# Reading a Binder's Interface, One Mutant at a Time

The surface covered here is a mixed one: a greasy patch of strand and loop residues lies beside helices rich in arginine, with a few acidic side chains at the edge. It belongs to an ABC transporter domain-containing protein from Kytococcus. ABC transporters use ATP to drive transport across membranes.

Target sequence: MQDEFVLVAERLSMSVPGRVLWKGVDLTVAPGERLALVGPSGCGKTTLLNCLAGLESPGGGSVRLEGTDLTSASGRTMRRLRRDVLGVLFQDHGLVPTQTIGQNLDYGFSGRTVRRADRPAMRAQVLDRVGVSHSPQTKTLTLSGGEQQRVALARLLLQNPRVVFADEPTASLDDGNVQVVQRVFDEMASRGTAIVMATHDDRMMRWADSMFDLSAAVGRAA

The binder is a 66-residue minibinder whose two helices lie against that surface.

Starting design: MSSRDRRKRLMDILNDRLWLFIFFRKRARRDDDDDDDEADEVIDRLDTLYKEYERVDDDDDDDEDD

A model of the two together, with the target as the first chain:
């Protein structure tokens, strides 16, 4: 039973100043599962995603990631999870704007022993997989939003996490760029990576294995 | 300390700082002005640490055990 889920959330609740945002959230995510978190704009999808990823503490309940309870984990344990287990993809890409494509990709080597001689080929491989033809020395600020998202995906491919938390990963992207996101996530899922995304994009909702609609949890908080 | 060990430590620090950058940038989108300043400070630190990381790679010619 425990081996069936990479992520387990039990009775999560969350408040913002002046109100309870949602409560009674229970969910599980299996290895390789593609889960969409859905609900009306402003309902707290991003906040739920952040709680699941250990970026925010829930008001109540617990989150377990690969058996580790995030609500009681030490800082050292959280750093290990972020290095070895967690991947993130955000609407704003999460690229360091002053750095090049290659420099941003290199963060994907965290937790790995990578010989200096092997890095150029590894960078080239993941850039090819996401369809970025720019030189790794190219500054990320010169890239379109779609190209920046492809670079962020390439960094995730290098990292090879056990779970990816994606916050509106296809917002403002055209169909071609959405298809790249879907293809990369499918490749990762085929290798056992779980994908948990907050989205309102119909293209991603149709693509997902399962959906968690936050509306009931929001109603309970009312 | 071996070049391999130093490289791993620097990348661990870089990864930790990348997460802080991502965190502060997300909070800044919610109109929290203090988070803009924090994100900028983390960017400067990342640039400095990345230069240190690159220098270890230039010094790592001994090919110690992987």

In the starting model, helix 1 of the binder sets Trp19, Phe21 and Ile22 against the target's greasy patch, which includes Leu55, Val88, Phe90 and Val96. Helix 2 adds Ile43, Leu46 and Tyr50, and an acidic tail follows. The target's arginines, among them Arg82, Arg83, Arg116 and Arg119, ring much of the site.

Structures and outcomes alike are computed from modelled interfaces; no experiment has tested them. Each mutant is compared with the incumbent, the best-ranked design so far, and replaces it only by ranking higher.

## 1. Binder positions 54 and 64

What happens with aspartate in place of Glu54, near the end of helix 2, and leucine in place of Glu64, in the tail?

Prediction: the mutant ranks higher than the starting design and becomes the incumbent. Glu54 only grazes the target's Gln103, whereas Asp54 forms salt bridges with Arg116 and Arg119, and its backbone hydrogen-bonds to Arg116. Position 64 has no steady target contact before or after. The likely reason is the acid's better placement among arginines, though the two mutations are not separated.

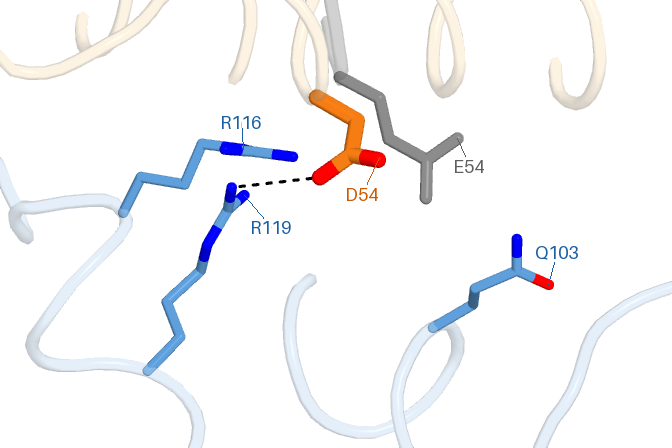
Aspartate in place of Glu54 on the binder, near target residues Gln103, Arg116 and Arg119; the old side chain is gray, the new one orange and the target's residues blue. The close-ups each come from a single predicted structure, whose polar contacts are dashed; the text counts only contacts that most of the models share.

## 2. Binder positions 7 and 29

Both sites are on helix 1. How does the incumbent respond to phenylalanine in place of Arg7 and histidine in place of Arg29?

Prediction: the effect is strongly negative, and the incumbent stays. Arg7's side chain hydrogen-bonds to the backbone of the target's Val114; Phe7 merely brushes that residue. Position 29 sits loosely near Asp92 either way. Phenylalanine's side chain cannot hydrogen-bond, which may explain part of the drop.

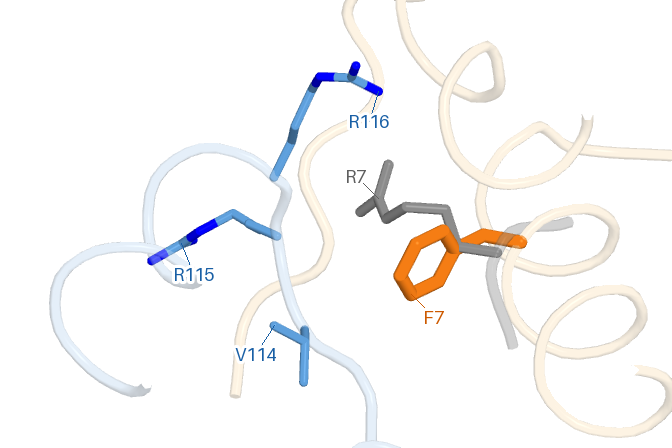
Phenylalanine in place of Arg7 on the binder, near target residues Val114, Arg115 and Arg116.

## 3. Binder positions 11 and 61

Would the interface gain from tyrosine in place of Met11, on helix 1, and tryptophan in place of Asp61, in the tail?

Prediction: this mutant is expected to bind much more weakly, so the incumbent is kept. Met11 rests on the target's Asp106, Tyr107 and Ser110. Tyr11 still covers Tyr107 and Ser110, reaches Phe109 and hydrogen-bonds to the backbone of Tyr107. Asp61's faint contact with Arg115 vanishes, as does Arg7's bond to Val114. These contacts do not account for so large a fall.

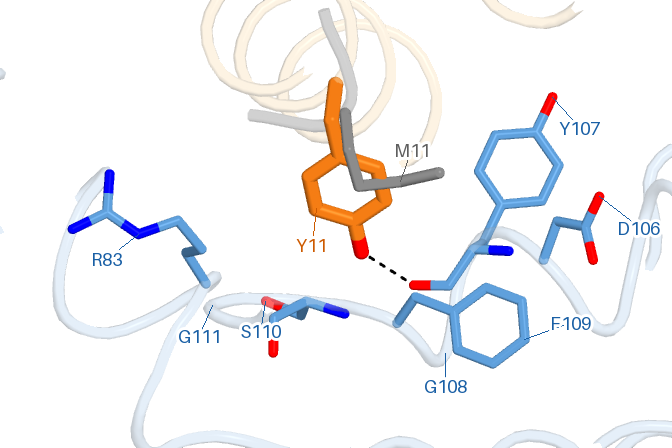
Tyrosine in place of Met11 on the binder, near target residues Arg83, Asp106, Tyr107, Gly108, Phe109, Ser110 and Gly111.

## 4. Binder positions 15 and 54

Consider valine in place of Asn15, on helix 1, together with asparagine in place of Asp54. Does the interface hold?

Prediction: affinity is far lower, and the mutant is set aside. Val15 still touches the target's Ser110, as Asn15 does. Asn54, however, only skims Arg116, without the salt bridges Asp54 makes to Arg116 and Arg119. Asparagine is neutral, so lost charge pairing is a plausible contributor, but the trial cannot divide the blame.

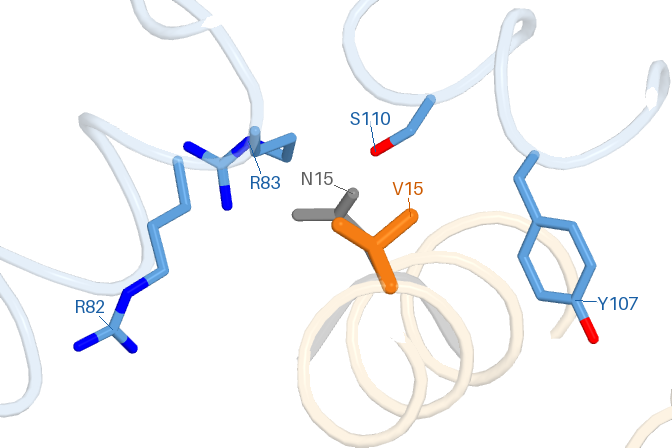
Valine in place of Asn15 on the binder, near target residues Arg82, Arg83, Tyr107 and Ser110.

## 5. Binder positions 46 and 58

Can helix 2 take phenylalanine in place of Leu46 while the loop beyond it takes glutamine in place of Asp58?

Prediction: the mutant ranks far lower, leaving the incumbent unchanged. In the incumbent, Leu46 nestles against the target's Val96 and Tyr107, while Asp58 forms a salt bridge with Arg115 and hydrogen-bonds to the backbone of Arg116 and Ala117. The mutant's binding pose is too uncertain to read replacement contacts from it, so the cause stays open.

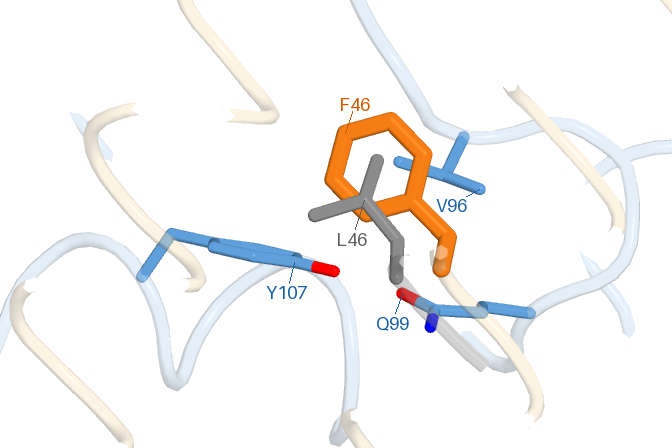
Phenylalanine in place of Leu46 on the binder, near target residues Val96, Gln99 and Tyr107.

## 6. Binder positions 8 and 43

What if helix 1 carries valine in place of Lys8, and helix 2 carries glutamine in place of Ile43?

Prediction: affinity is essentially unchanged, and the incumbent remains. Lys8 sits near the like-charged Arg83 of the target; Val8 lightly meets Arg112 and Thr113 instead. Ile43 lies on Pro97 and Thr98, and Gln43 covers both plus Val96. Keeping that coverage may be why a polar side chain is tolerated, although Arg25 loses its salt bridge with Asp92.

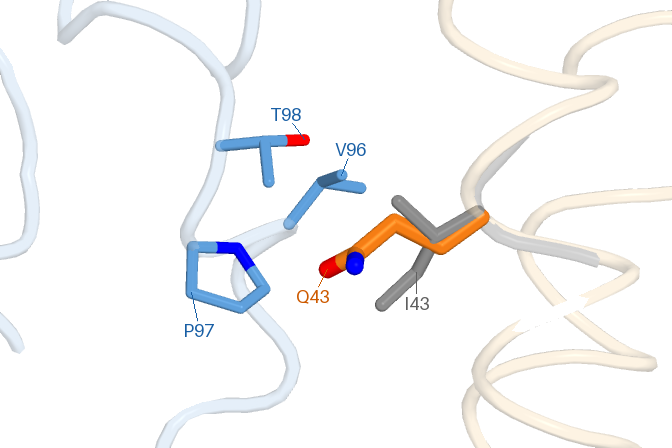
Glutamine in place of Ile43 on the binder, near target residues Val96, Pro97 and Thr98.

## 7. Binder positions 14 and 29

Helix 1 now receives proline in place of Leu14 and phenylalanine in place of Arg29. What follows?

Prediction: the mutant underperforms the incumbent badly in silico and is not carried forward. Leu14 normally lies against the target's Tyr107, and Arg29 hovers near Asp92. No trustworthy placement emerges for the mutant, so its contacts cannot be compared. Proline commonly disrupts helices, which makes it a reasonable suspect, but not a proven one.

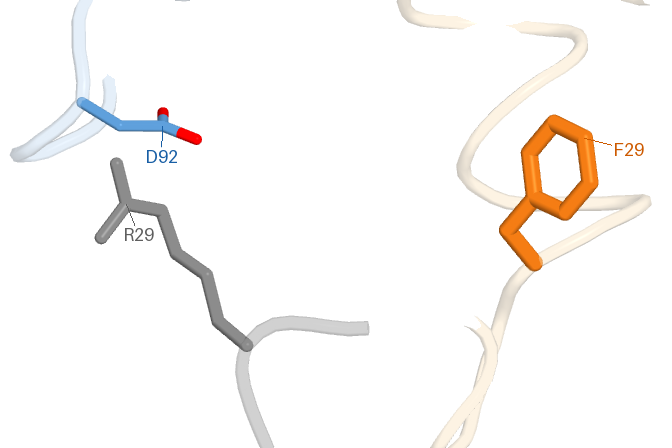
Phenylalanine in place of Arg29 on the binder, with the mutant laid onto the earlier design's pose near target residue Asp92.

## 8. Binder positions 23 and 26

Both sites are on helix 1. What do isoleucine in place of Phe23 and arginine in place of Lys26 do?

Prediction: the mutant outperforms the incumbent in silico and takes its place. Ile23 settles on the target's Leu55, which Phe23 hardly meets. Arg26 keeps Lys26's salt bridge with Asp167 and contact with Phe90, and adds a hydrogen bond to Asn50. Arginine's larger capacity for hydrogen bonding fits that gain, but both changes may contribute.

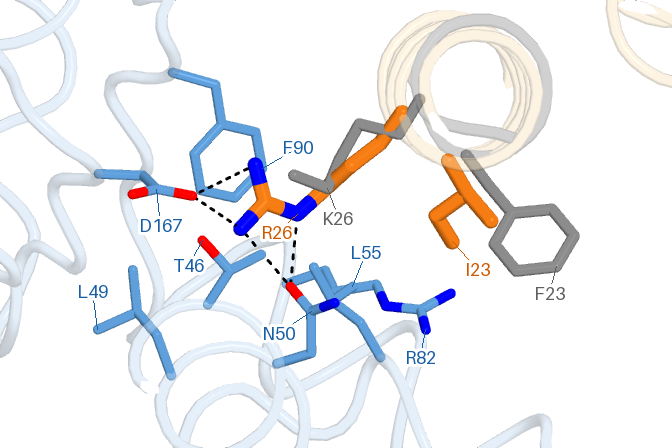
Arginine in place of Lys26 and isoleucine in place of Phe23 on the binder, near target residues Thr46, Leu49, Asn50, Leu55, Arg82, Phe90 and Asp167.

## 9. Binder positions 26 and 54

With Ile23 and Arg26 now in the incumbent, what do lysine in place of Arg26 and asparagine in place of Asp54 do?

Prediction: the mutant binds more weakly, so the incumbent stands. Lys26 retains the salt bridge with the target's Asp167 and the contact with Phe90, but loses the hydrogen bond to Asn50. Asn54 hydrogen-bonds to Arg119 in place of Asp54's salt bridges with Arg116 and Arg119. Weaker polar pairing at both sites could explain the result; their shares are unknown.

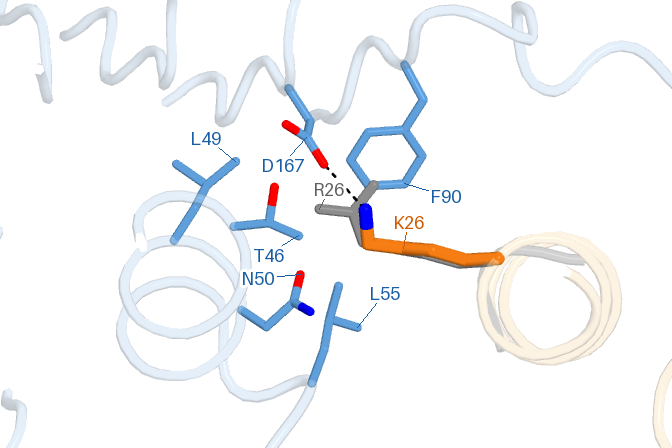
Lysine in place of Arg26 on the binder, near target residues Thr46, Leu49, Asn50, Leu55, Phe90 and Asp167.

## 10. Binder positions 6 and 61

Does it matter if helix 1 has glutamine in place of Arg6 and the tail has glutamate in place of Asp61?

Prediction: the effect is close to nil, and the incumbent is retained. Position 6 has no steady target contact with either residue. Asp61 has only a marginal one, with Arg115, and Glu61 has none. With so little at stake in the interface, a flat result is unsurprising.

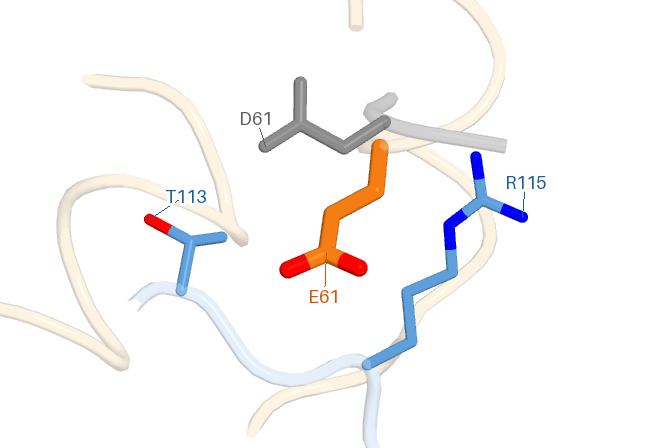
Glutamate in place of Asp61 on the binder, near target residues Thr113 and Arg115.

## 11. Binder positions 14 and 60

How does the design fare with methionine in place of Leu14, on helix 1, and tyrosine in place of Asp60, in the tail?

Prediction: it ranks level with the incumbent, which therefore stays. Met14 lies on the target's Tyr107 just as Leu14 does, and position 60 reaches nothing steadily in either version. One nonpolar side chain replaces another, which probably preserves the contact, even though Leu46 loses its touch on Val96.

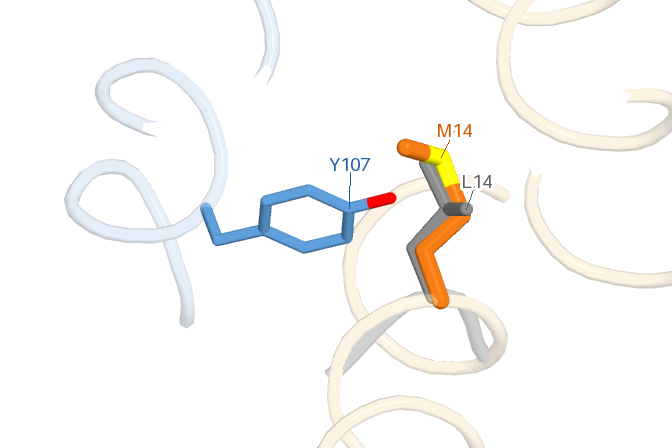
Methionine in place of Leu14 on the binder, near target residue Tyr107.

## 12. Binder positions 19 and 50

What becomes of the interface with methionine in place of Trp19, on helix 1, and tryptophan in place of Tyr50, on helix 2?

Prediction: affinity is much lower, and the incumbent is unchanged. Trp19 covers the target's Leu55, Arg82, Leu86 and Val88, and hydrogen-bonds to Arg82's backbone; Met19 keeps only Arg82 and Val88. Trp50 gains contact and a hydrogen bond with Tyr107 but gives up Tyr50's hydrogen bonds to Asp106 and Arg123. Lost aromatic coverage at position 19 is one likely factor among several.

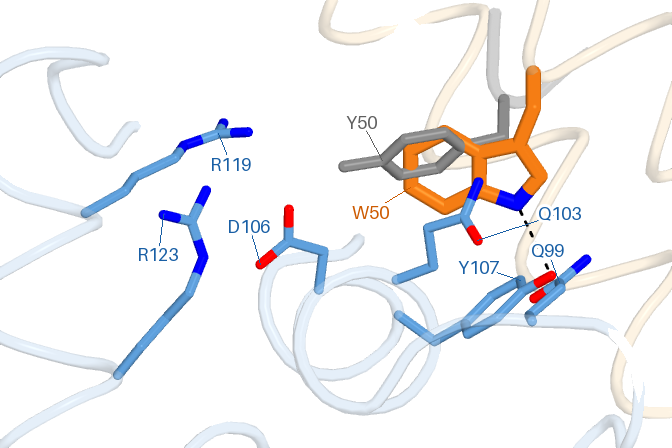
Tryptophan in place of Tyr50 on the binder, near target residues Gln99, Gln103, Asp106, Tyr107, Arg119 and Arg123.

## 13. Binder positions 26 and 58

Suppose lysine comes in place of Arg26 while glutamate comes in place of Asp58. Is the charge alone enough?

Prediction: the mutant ranks lower and is dropped. Lys26 keeps its salt bridge with the target's Asp167 but not the hydrogen bond to Asn50. Glu58 just grazes Arg116, without Asp58's hydrogen bonds to the backbone of Arg116 and Ala117. Both replacements preserve charge, so the loss may lie in hydrogen bonding, though other contacts shift as well.

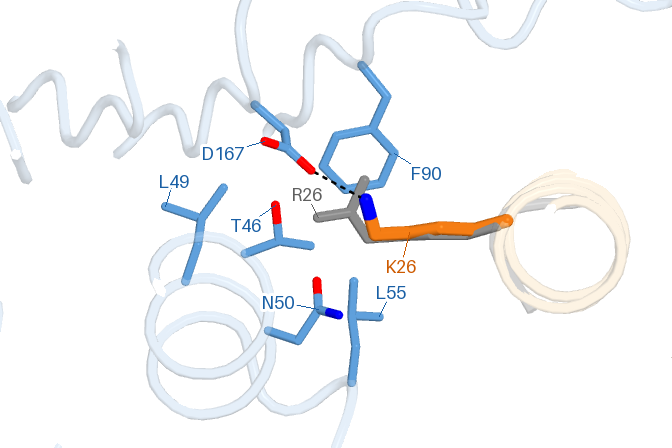
Lysine in place of Arg26 on the binder, near target residues Thr46, Leu49, Asn50, Leu55, Phe90 and Asp167.

## 14. Binder positions 7 and 46

What is the combined effect of glutamate in place of Arg7, on helix 1, and arginine in place of Leu46, on helix 2?

Prediction: it is strongly negative, and the incumbent holds. Arg7 normally bonds to the backbone of the target's Val114 despite sitting near the like-charged Arg119, while Leu46 lies on Val96 and Tyr107. The mutant's pose is unreliable, so new contacts cannot be judged. Placing a charge where Leu46 meets nonpolar surface is a plausible problem.

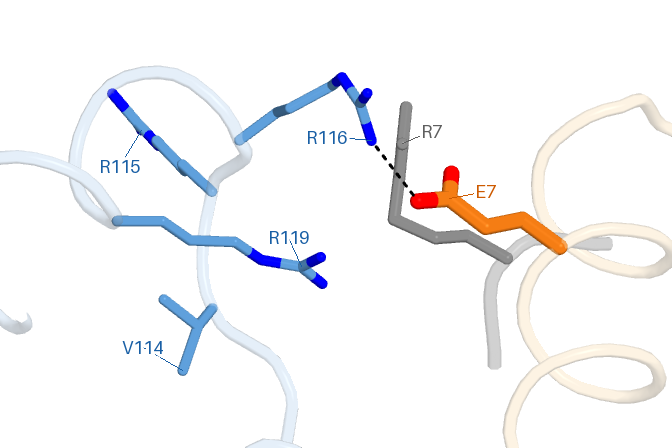
Glutamate in place of Arg7 on the binder, near target residues Val114, Arg115, Arg116 and Arg119.

## 15. Binder positions 14 and 30

Helix 1 is altered twice, by valine in place of Leu14 and glutamine in place of Arg30. Does it still grip as well?

Prediction: the mutant binds more weakly, and the incumbent stays. Val14 remains on the target's Tyr107. Gln30 loses Arg30's salt bridge with Glu56 and only lightly meets Thr46 and Asn50. On helix 2, Asp47 also loses its hydrogen bond to Thr98. The contacts do not settle which change matters.

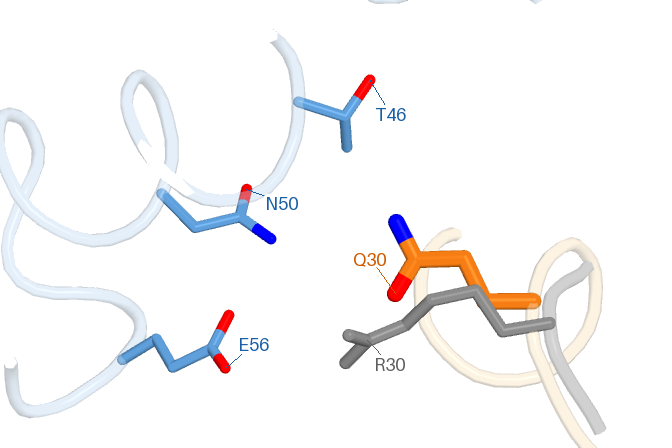
Glutamine in place of Arg30 on the binder, near target residues Thr46, Asn50 and Glu56.

## 16. Binder positions 30 and 47

Now try lysine in place of Arg30 and, on helix 2, asparagine in place of Asp47. Is either original side chain essential?

Prediction: affinity barely moves, and the incumbent is kept. Lys30 makes no steady target contact, so the salt bridge with Glu56 disappears here too, this time without a visible penalty. Asn47 preserves Asp47's hydrogen bonds to Thr98 and Gln99, suggesting that polarity matters more than charge there.

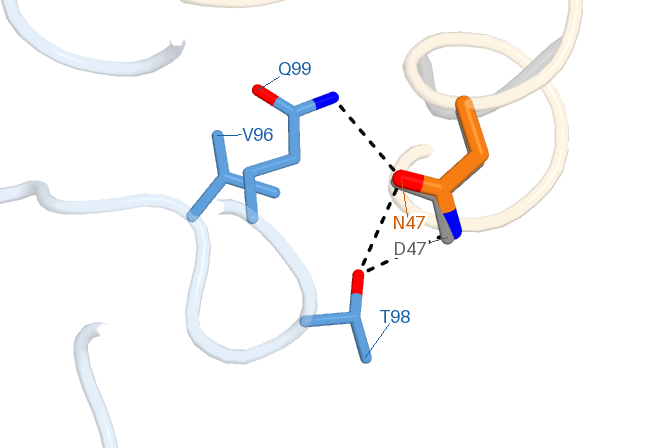
Asparagine in place of Asp47 on the binder, near target residues Val96, Thr98 and Gln99.

## 17. Binder positions 21 and 64

What if helix 1 carries tyrosine in place of Phe21 and the tail carries phenylalanine in place of Leu64?

Prediction: the mutant is on a par with the incumbent, which is not replaced. Phe21 covers the target's Leu95, Val96 and Pro97, while Tyr21 holds only Pro97. Position 64 stays clear of the target. Tyrosine keeps the aromatic ring, which may soften the loss, but the contacts alone do not explain the even result.

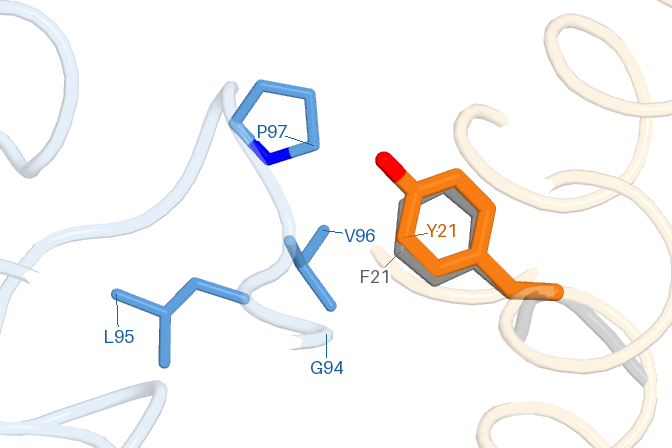
Tyrosine in place of Phe21 on the binder, near target residues Gly94, Leu95, Val96 and Pro97.

## 18. Binder positions 7 and 62

Arginines crowd this edge of the target. What do glutamate in place of Arg7 and methionine in place of Asp62, in the tail, achieve?

Prediction: the mutant ranks lower, so the incumbent survives. Glu7 forms salt bridges with the target's Arg116 and Arg119 but gives up Arg7's hydrogen bond to the backbone of Val114. Met62 loses Asp62's salt bridge with Arg115, as an uncharged side chain must. These losses may outweigh the new charge pairs.

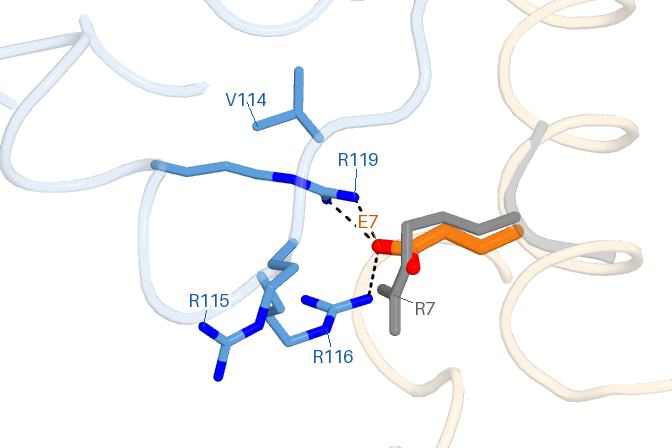
Glutamate in place of Arg7 on the binder, near target residues Val114, Arg115, Arg116 and Arg119.

## The final design

The best-ranked design is the mutant from trial 8. It carries Asp54 and Leu64 from trial 1, plus Ile23 and Arg26. It is predicted to bind far more tightly than the starting design, with a confidently modelled interface.

Final sequence: MSSRDRRKRLMDILNDRLWLFIIFRRRARRDDDDDDDEADEVIDRLDTLYKEYDRVDDDDDDDLDD

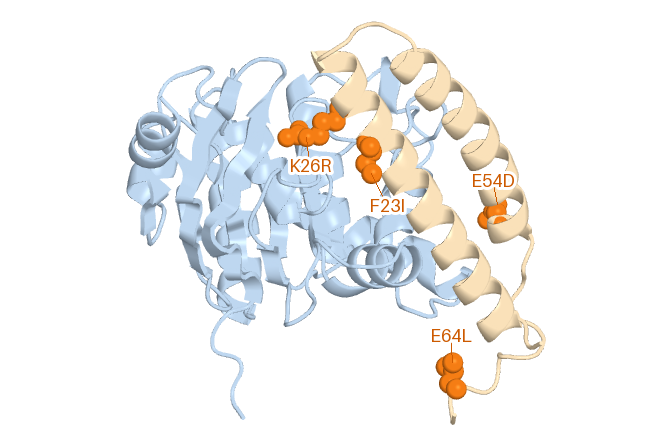
The whole final complex, with the target pale blue, the binder pale orange and the side chains that differ from the start shown as orange spheres.

## What this target wants from a binder

The predictions favor a nonpolar core on helix 1. Trp19 spreads over Leu55, Arg82, Leu86 and Val88, and its replacement by methionine belongs to a much weaker mutant. Position 21 appears to accept either phenylalanine or tyrosine. Position 14 accepts methionine against Tyr107, while proline there accompanies a collapse in confidence. On helix 2, Leu46 looks best left alone: both mutants that change it, to phenylalanine or arginine, fare very badly, each alongside a second mutation. Position 43 is more forgiving and tolerates glutamine.

Around that core, well-placed polar groups seem to count for more than charge alone. Arginine at position 26 reaches both Asn50 and Asp167, and both returns to lysine rank lower. Aspartate at position 54 suits Arg116 and Arg119, and both mutants with asparagine there do worse. Asp58 is favored over glutamate or glutamine. Arg7 is worth keeping for its bond to Val114's backbone, even with arginines nearby. Every one of these comparisons includes a second mutation, so they are leads rather than isolated effects.

The predictions advise against trading these contacts for bulk or for a new charge. They suggest more freedom at positions 6, 60 and 64, which make no steady contact with the target, and at position 30, where lysine costs nothing visible.